The target is human protein Hikeshi (HIKESHI).

Target sequence: MFGCLVAGRLVQTAAQQVAEDKFVFDLPDYESINHVVVFMLGTIPFPEGMGGSVYFSYPDSNGMPVWQLLGFVTNGKPSAIFKISGLKSGEGSQHPFGAMNIVRTPSVAQIGISVELLDSMAQQTPVGNAAVSSVDSFTQFTQKMLDNFYNFASSFAVSQAQMTPSPSEMFIPANVVLKWYENFQRRLAQNPLFW

Starting minibinder: SVEELAEEIRLALEYVQRIYERAKKLLEQGDVEKALRRLQLAYKWAKIALLRAQELGLTELIEEAQELIQQIEELMEKIRESQ

Structure prediction before any mutation:
């Protein structure tokens, strides 16, 4: 279902289920982490009409967990990169992980994934440091290119172990993402505005 | 590998089973609406897991998914009959 990747660390693929619709990855030594990749492994997608709201949790100055909405993963966008280095002193977000049995160790942060209806997710606003707002077509192109590049990189780290037996289904089959990346590069070289 | 795909399906079925047990507990507490929402989520994921296990020919996981689906359907039917 879910994966979590930090540069220089082993990928995590076994989220702890803390509620029926809520899943958590621990991030030890979180103060050394600048970016985190959250992604769908590709075999088990979200049910139709649902997706994942992605949260980051760290201790505040009183040692209490602070949760911040980073953004979203969906079947249409099954992987995302979040910048967390600027969030470690940020203001908390409204979140669904309240009194869950999440035991906090002082140097450990958490990534939370809440499985929700897409309509409910559309009403949520991520923290500004974690997401890029699209305000024009150049920004929109840059966001699409970054999303596609990071989707390729993260899927390659996970799906390279899976690509050899057979292609997975359409949501994120590793070879489809690789072929798309190669085609995107070729098309962009021919026409930088083809998007 | 097939083993990695099978492990992902197995983990999903473990999640579905926990959702099912939570729904049973909610029903015992009289919270029919919350129980039904959990069962609908469990059902959707169990059907996906079954489809993936069938595509890979993973007989044990097919049987596990089918059993969970039957349990979920039976409990949803009991809720429908009690309304």
């Amino acid at each position: 279902m879910f994966g979590c990747l930090v540069a220089g660390r082993l990928v995590q693929t076994a989220a702890q289920q803390v509620a029926e619709d809520k899943f958590v990855f621990d991030l030890p030594d979180y103060e050394s982490i600048n970016h985190v990749v959250v992604f769908m492994l590709g075999t088990i997608p979200f049910p139709e009409g649902m997706g994942g709201s992605v949260y980051f949790s760290y201790p505040d100055s009183n040692g209490m967990p602070v949760w911040q909405l980073l953004g979203f993963v969906t079947n249409g966008k099954p992987s995302a990169i979040f910048k967390i280095s600027g969030l470690k002193s940020g203001e908390g977000s409204q979140h669904p992980f309240g009194a869950m049995n999440i035991v906090r160790t002082p140097s450990v942060a958490q990534i939370g994934i809440s499985v929700e209806l897409l309509d409910s997710m559309a009403q949520q606003t991520p923290v500004g440091n974690a997401a890029v707002s699209s305000v024009d077509s150049f920004t929109q192109f840059t966001q699409k290119m970054l999303d596609n590049f990071y989707n390729f990189a993260s899927s390659f780290a996970v799906s390279q172990a899976q690509m050899t037996p057979s292609p997975s289904e359409m949501f994120i089959p590793a070879n489809v993402v690789l072929k798309w990346y190669e085609n995107f590069q070729r098309r962009l070289a021919q026409n930088p505005l083809f998007w | 590998s097939v083993e990695e795909l099978a492990e992902e399906i197995r983990l999903a079925l473990e999640y579905v089973q926990r959702i099912y047990e939570r729904a049973k507990k909610l029903l015992e507490q009289g919270d029919v609406e919350k129980a039904l929402r959990r069962l609908q989520l469990a059902y959707k994921w169990a059907k996906i897991a079954l489809l993936r296990a069938q595509e890979l020919g993973l007989t044990e996981l097919i049987e596990e998914a089918q059993e969970l689906i039957q349990q979920i359907e039976e409990l949803m039917e009991k809720i429908r009959e009690s309304q």

Every structure and every verdict on binding here comes from computation, and none has been measured.

Is there any binding penalty from Y15A in the starting binder?

Prediction: Yes, a large one. Y15, on the binder's first helix, rests against target M1, Q17 and F23 and hydrogen-bonds to the backbone of target A15. Alanine has neither ring nor hydroxyl, and no reliable bound arrangement emerges, suggesting that this tyrosine is an anchor. The starting binder remains the template, the best design so far.

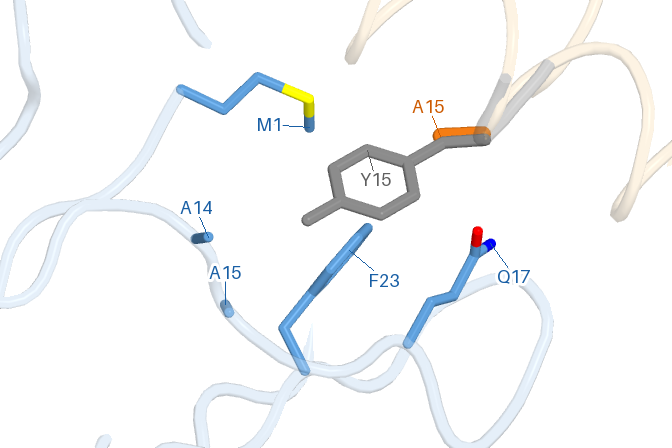
Y15A with target M1, A14, A15, Q17 and F23, the old side chain gray, the new one orange and target residues blue. Throughout, dashed lines are the polar contacts of just the one model drawn; the text follows the consensus of the predictions, so the two can differ.

Do R37M and L51E disrupt the binder's association with the target?

Prediction: No, association is essentially unaffected. Both positions lie on the second helix, and neither keeps steady contact with the target before or after its swap, which may explain the indifference. The template stands.

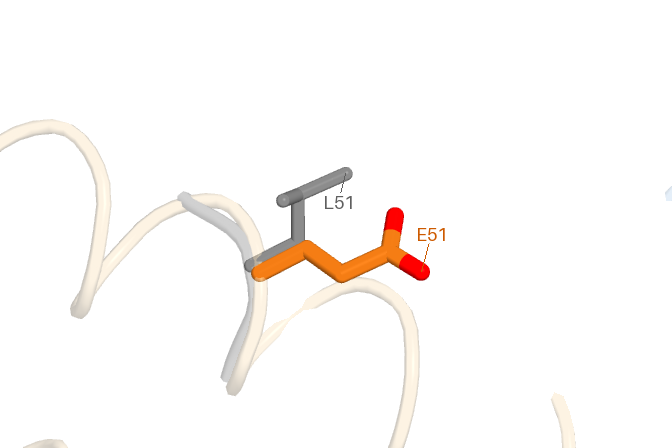
L51E, with no target residue near enough to draw.

Does the design with I19M and L51E represent an improvement in binding?

Prediction: Yes, a slight one. Methionine on the first helix leans against target E20, as isoleucine does, and binder E51 makes no lasting contact. Binder W45 loses its hydrogen bond to the backbone of target P45, so the contacts do not explain the gain. Both swaps enter the template.

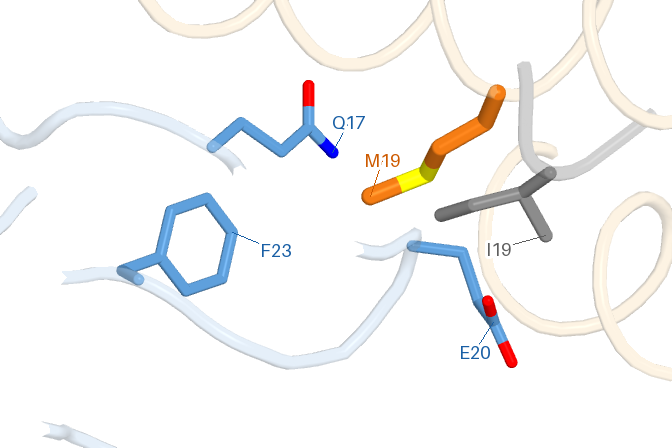
I19M beside target Q17, E20 and F23.

What do E8L and I48Y do to binding?

Prediction: They impair it severely. In the template, first-helix E8 hydrogen-bonds to the backbones of target M1, T43 and I44 and to the T43 side chain, while second-helix I48 lies against target I44, P45 and P47. Leucine cannot supply those bonds, and tyrosine may crowd its neighbours. Either could explain why this design finds no dependable placement, and neither is kept.

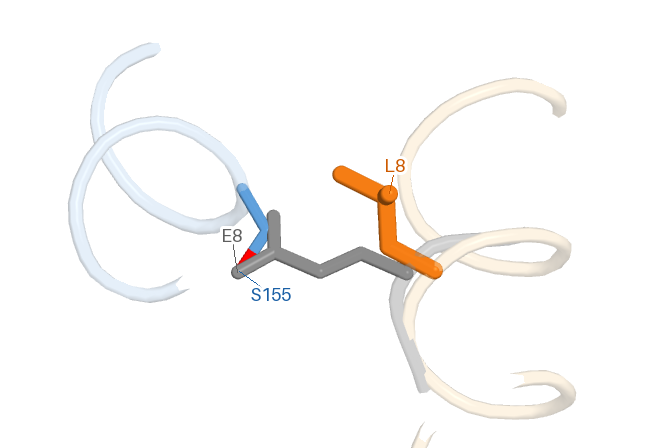
E8L with target S155, the old binder laid onto the new pose.

Any binding penalty from E14Q and M19I?

Prediction: None; they bring a bonus. Binder position 14 has no steady partner as glutamate or glutamine, and the restored I19 still meets target E20. Binder W45 regains its bond to the backbone of target P45, while binder L41 leaves target E20. The recovered bond may help, but neither swap can be credited alone. Both are carried forward.

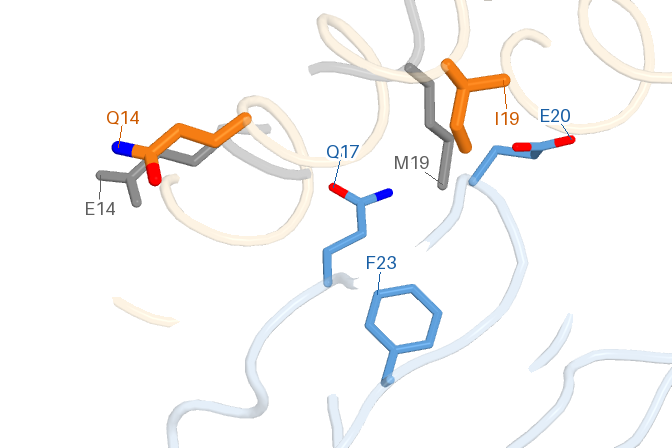
M19I and E14Q with target Q17, E20 and F23.

Do L11R, Q14E, R38A and K44I together disrupt association?

Prediction: No, they promote it. Binder R11 keeps leucine's contact with target A14 and adds a hydrogen bond to the backbone of target T13, which a leucine side chain cannot offer. Binder A38 still touches target E20 but gives up arginine's salt bridge. Binder position 44 stays against target P47, and position 14 stays unengaged. The new bond plausibly contributes, though the swaps cannot be separated. All four join the template.

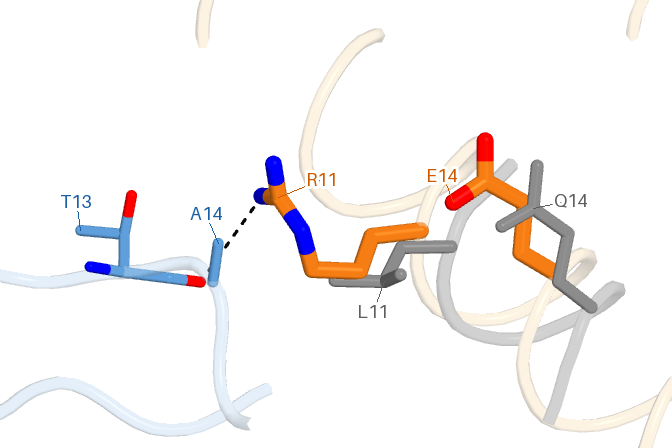
L11R and Q14E with target T13 and A14.

Is a binder carrying I19H and I44K an improvement?

Prediction: No, a large regression. The template's I19 touches target E20 and its I44 touches target P47, but after the swaps there is no trustworthy complex to inspect. Earlier templates tolerate lysine at 44, so suspicion leans toward histidine, whose polar ring may fit poorly at 19. The template is unchanged.

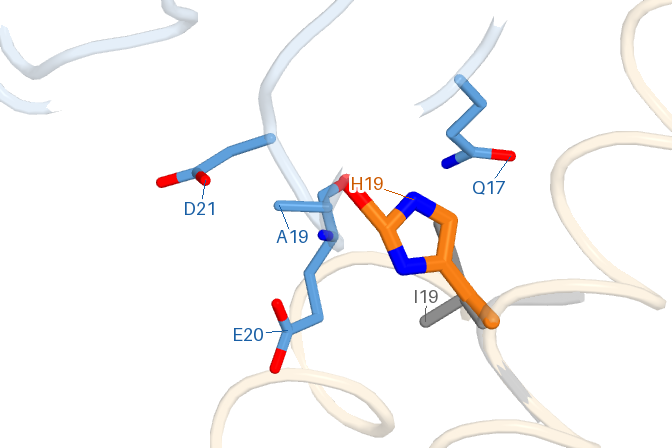
I19H with target Q17, A19, E20 and D21.

Can you explain what L5V and E8L do to binding?

Prediction: They impair it greatly. Binder L5 only grazes target T43, whereas binder E8 ties target M1, T43 and I44 into a hydrogen-bond network. Again the binder has no convincing placement. Both designs containing E8L fare this way, which points to the lost carboxylate, although that swap is never made alone. The pair is dropped.

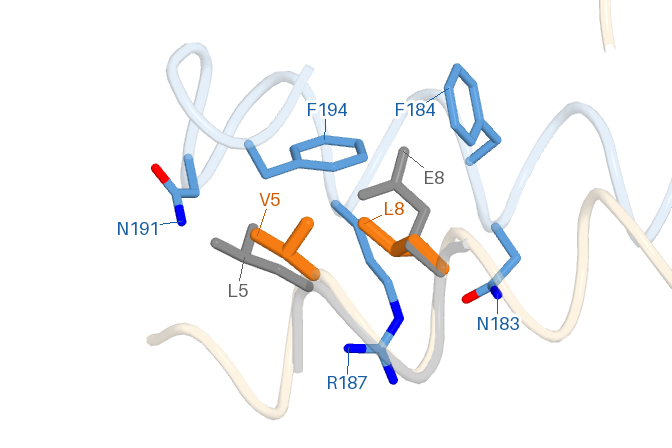
E8L and L5V with target N183, F184, R187, N191 and F194, the old binder overlaid on the new pose.

Does I19G carry a binding penalty?

Prediction: None to speak of, and no bonus either. Glycine only brushes target E20, and binder A12 loses target M1. Meanwhile binder R18, R22 and L41 pick up target Q17, E20 and P47, respectively, perhaps compensating. A large side chain seems dispensable at 19, but the template keeps isoleucine.

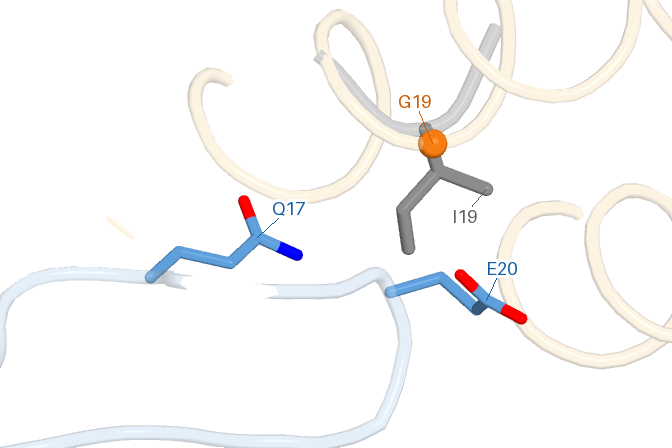
I19G beside target Q17 and E20.

Do the binder swaps R22H and I44K disrupt association?

Prediction: No, association is promoted. Binder H22 just reaches target E20, where arginine has no steady contact, and lysine at 44 meets target P47 as isoleucine does. Binder R52 gains target I44, while binder L41 loses target E20. These small shifts offer no clear explanation, though the result strengthens the earlier suspicion of I19H. This design becomes the template.

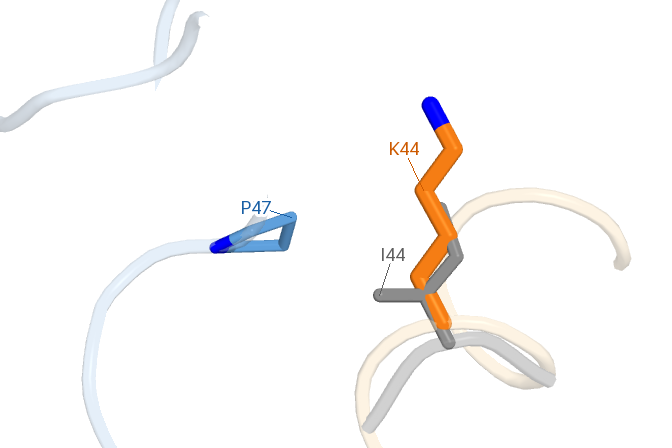
Binder I44K beside target P47.

Does the design with A12G and H22R improve binding?

Prediction: No, it is a slight regression. The methyl group of binder A12 nestles against target M1 and I44, which glycine hardly reaches. Binder E8 also loses its snug fit against both, and binder R52 slips off target I44. Position 22 skims target E20 either way, so the missing methyl, or glycine's tendency to loosen a helix, seems the likelier cause. Neither swap is retained.

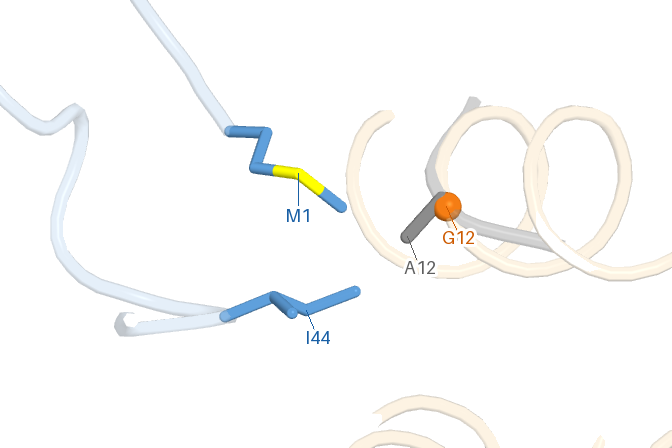
A12G beside target M1 and I44.

What happens to binding with E4Y and L26R?

Prediction: It is enhanced. Leucine at 26, late in the first helix, has no steady partner, but the longer, positively charged arginine forms a salt bridge with target E20. Binder H22 now settles against that glutamate and hydrogen-bonds to it, while binder R52 loses target I44. Position 4 makes no lasting contact in either form. The bonds around target E20 are a plausible cause, though the swaps are not tested separately. Both enter the template.

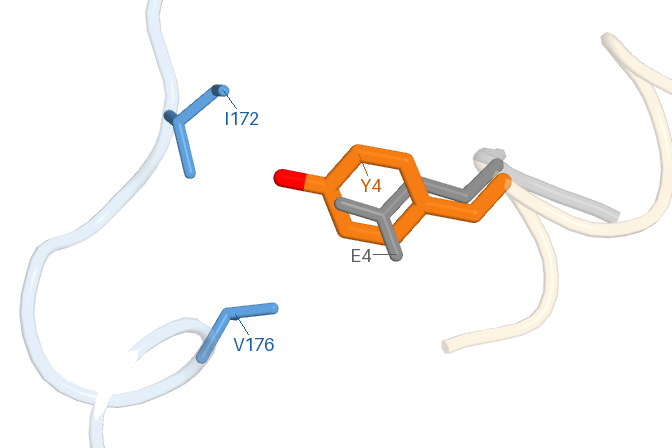
E4Y with target I172 and V176, the old binder superimposed on the new pose.

Any binding penalty from H22R alone?

Prediction: None, and no real bonus. Arginine gives up histidine's hydrogen bond to target E20, bonds instead to the backbone of target V18, and lies along target A19 and E20. The trade appears even, which also supports suspecting A12G in the earlier pair. The template keeps H22.

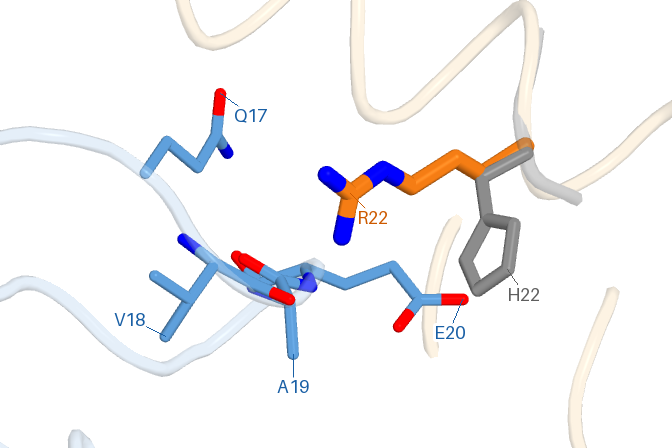
H22R with target Q17, V18, A19 and E20.

Does W45F disrupt the binder's association with the target?

Prediction: Yes, association is weakened. W45, on the second helix, spans target M1, F23, P47 and V115 and hydrogen-bonds to the backbone of target P45. Phenylalanine keeps much of this and adds target I44, but loses F23 and has no ring NH for the bond. Binder E8 and A12 also fit less closely against target M1, binder R11 loses its bond to target T13, and binder E3 nears the like-charged target E169. The smaller ring seems to shift the whole binder, and the template keeps W45.

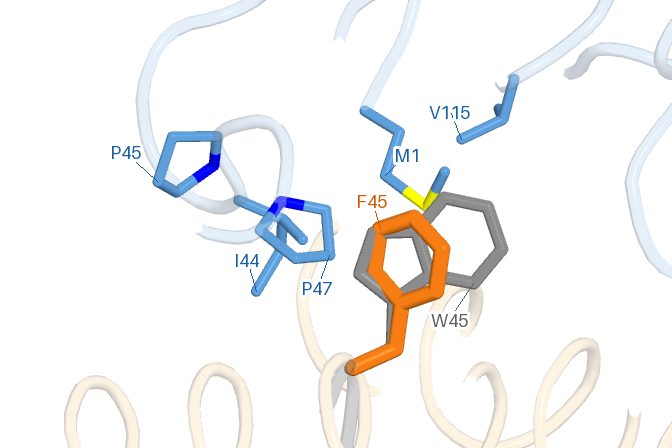
W45F with target M1, I44, P45, P47 and V115, the old binder laid onto the new pose.

Does combining R18H, A38Y and A49L represent an improvement in binding?

Prediction: No, a regression. Locally, each swap adds something: binder H18 hydrogen-bonds to target Q17, Y38 extends from target E20 to D21, and L49 presses on target I44, which alanine scarcely reaches. Yet binder E8 loses its bonds to the backbones of target T43 and I44. Added bulk may be displacing that network, though no single swap can be blamed. The template stands.

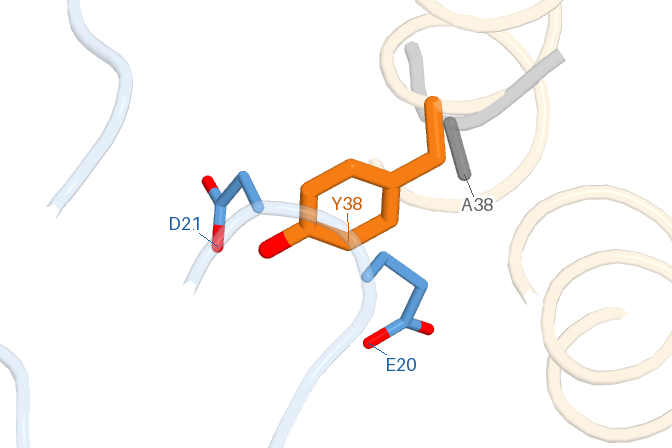
A38Y beside target E20 and D21.

The best design overall carries E4Y, L11R, R22H, L26R, R38A and L51E. It is predicted to bind far better than the starting binder, through a confidently modelled interface.

Final sequence: SVEYLAEEIRRALEYVQRIYEHAKKRLEQGDVEKALRALQLAYKWAKIALERAQELGLTELIEEAQELIQQIEELMEKIRESQ

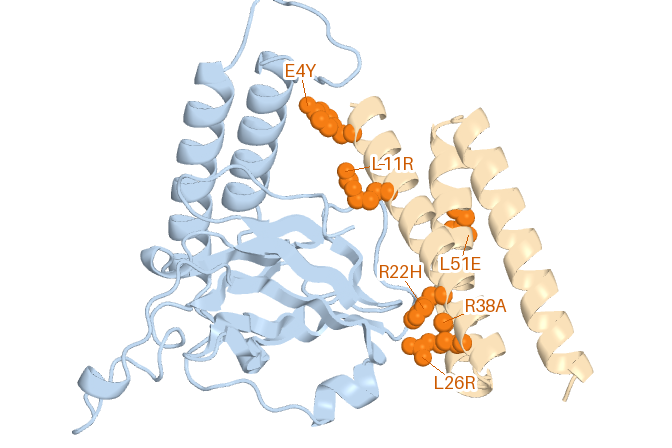
The final complex, target pale blue and binder pale orange, with side chains that differ from the start as orange spheres.

So what does Hikeshi want from a binder? The predictions favor glutamate at binder position 8 to hydrogen-bond with target M1, T43 and I44, along with tyrosine at 15 and tryptophan at 45, aromatics that cover target M1 and F23 while also bonding to the target backbone. They appear to favor alanine at 12 and, on the evidence of combined swaps, arginine at 11 near target T13 and arginine at 26 facing target E20.

Other binder positions look more forgiving: 22 accepts histidine or arginine, 44 lysine or isoleucine, and 19 isoleucine, methionine or glycine, though probably not histidine. The predictions argue against shrinking the aromatic anchors, making position 8 hydrophobic, or adding bulk that gains local contacts at the expense of binder E8's hydrogen bonds.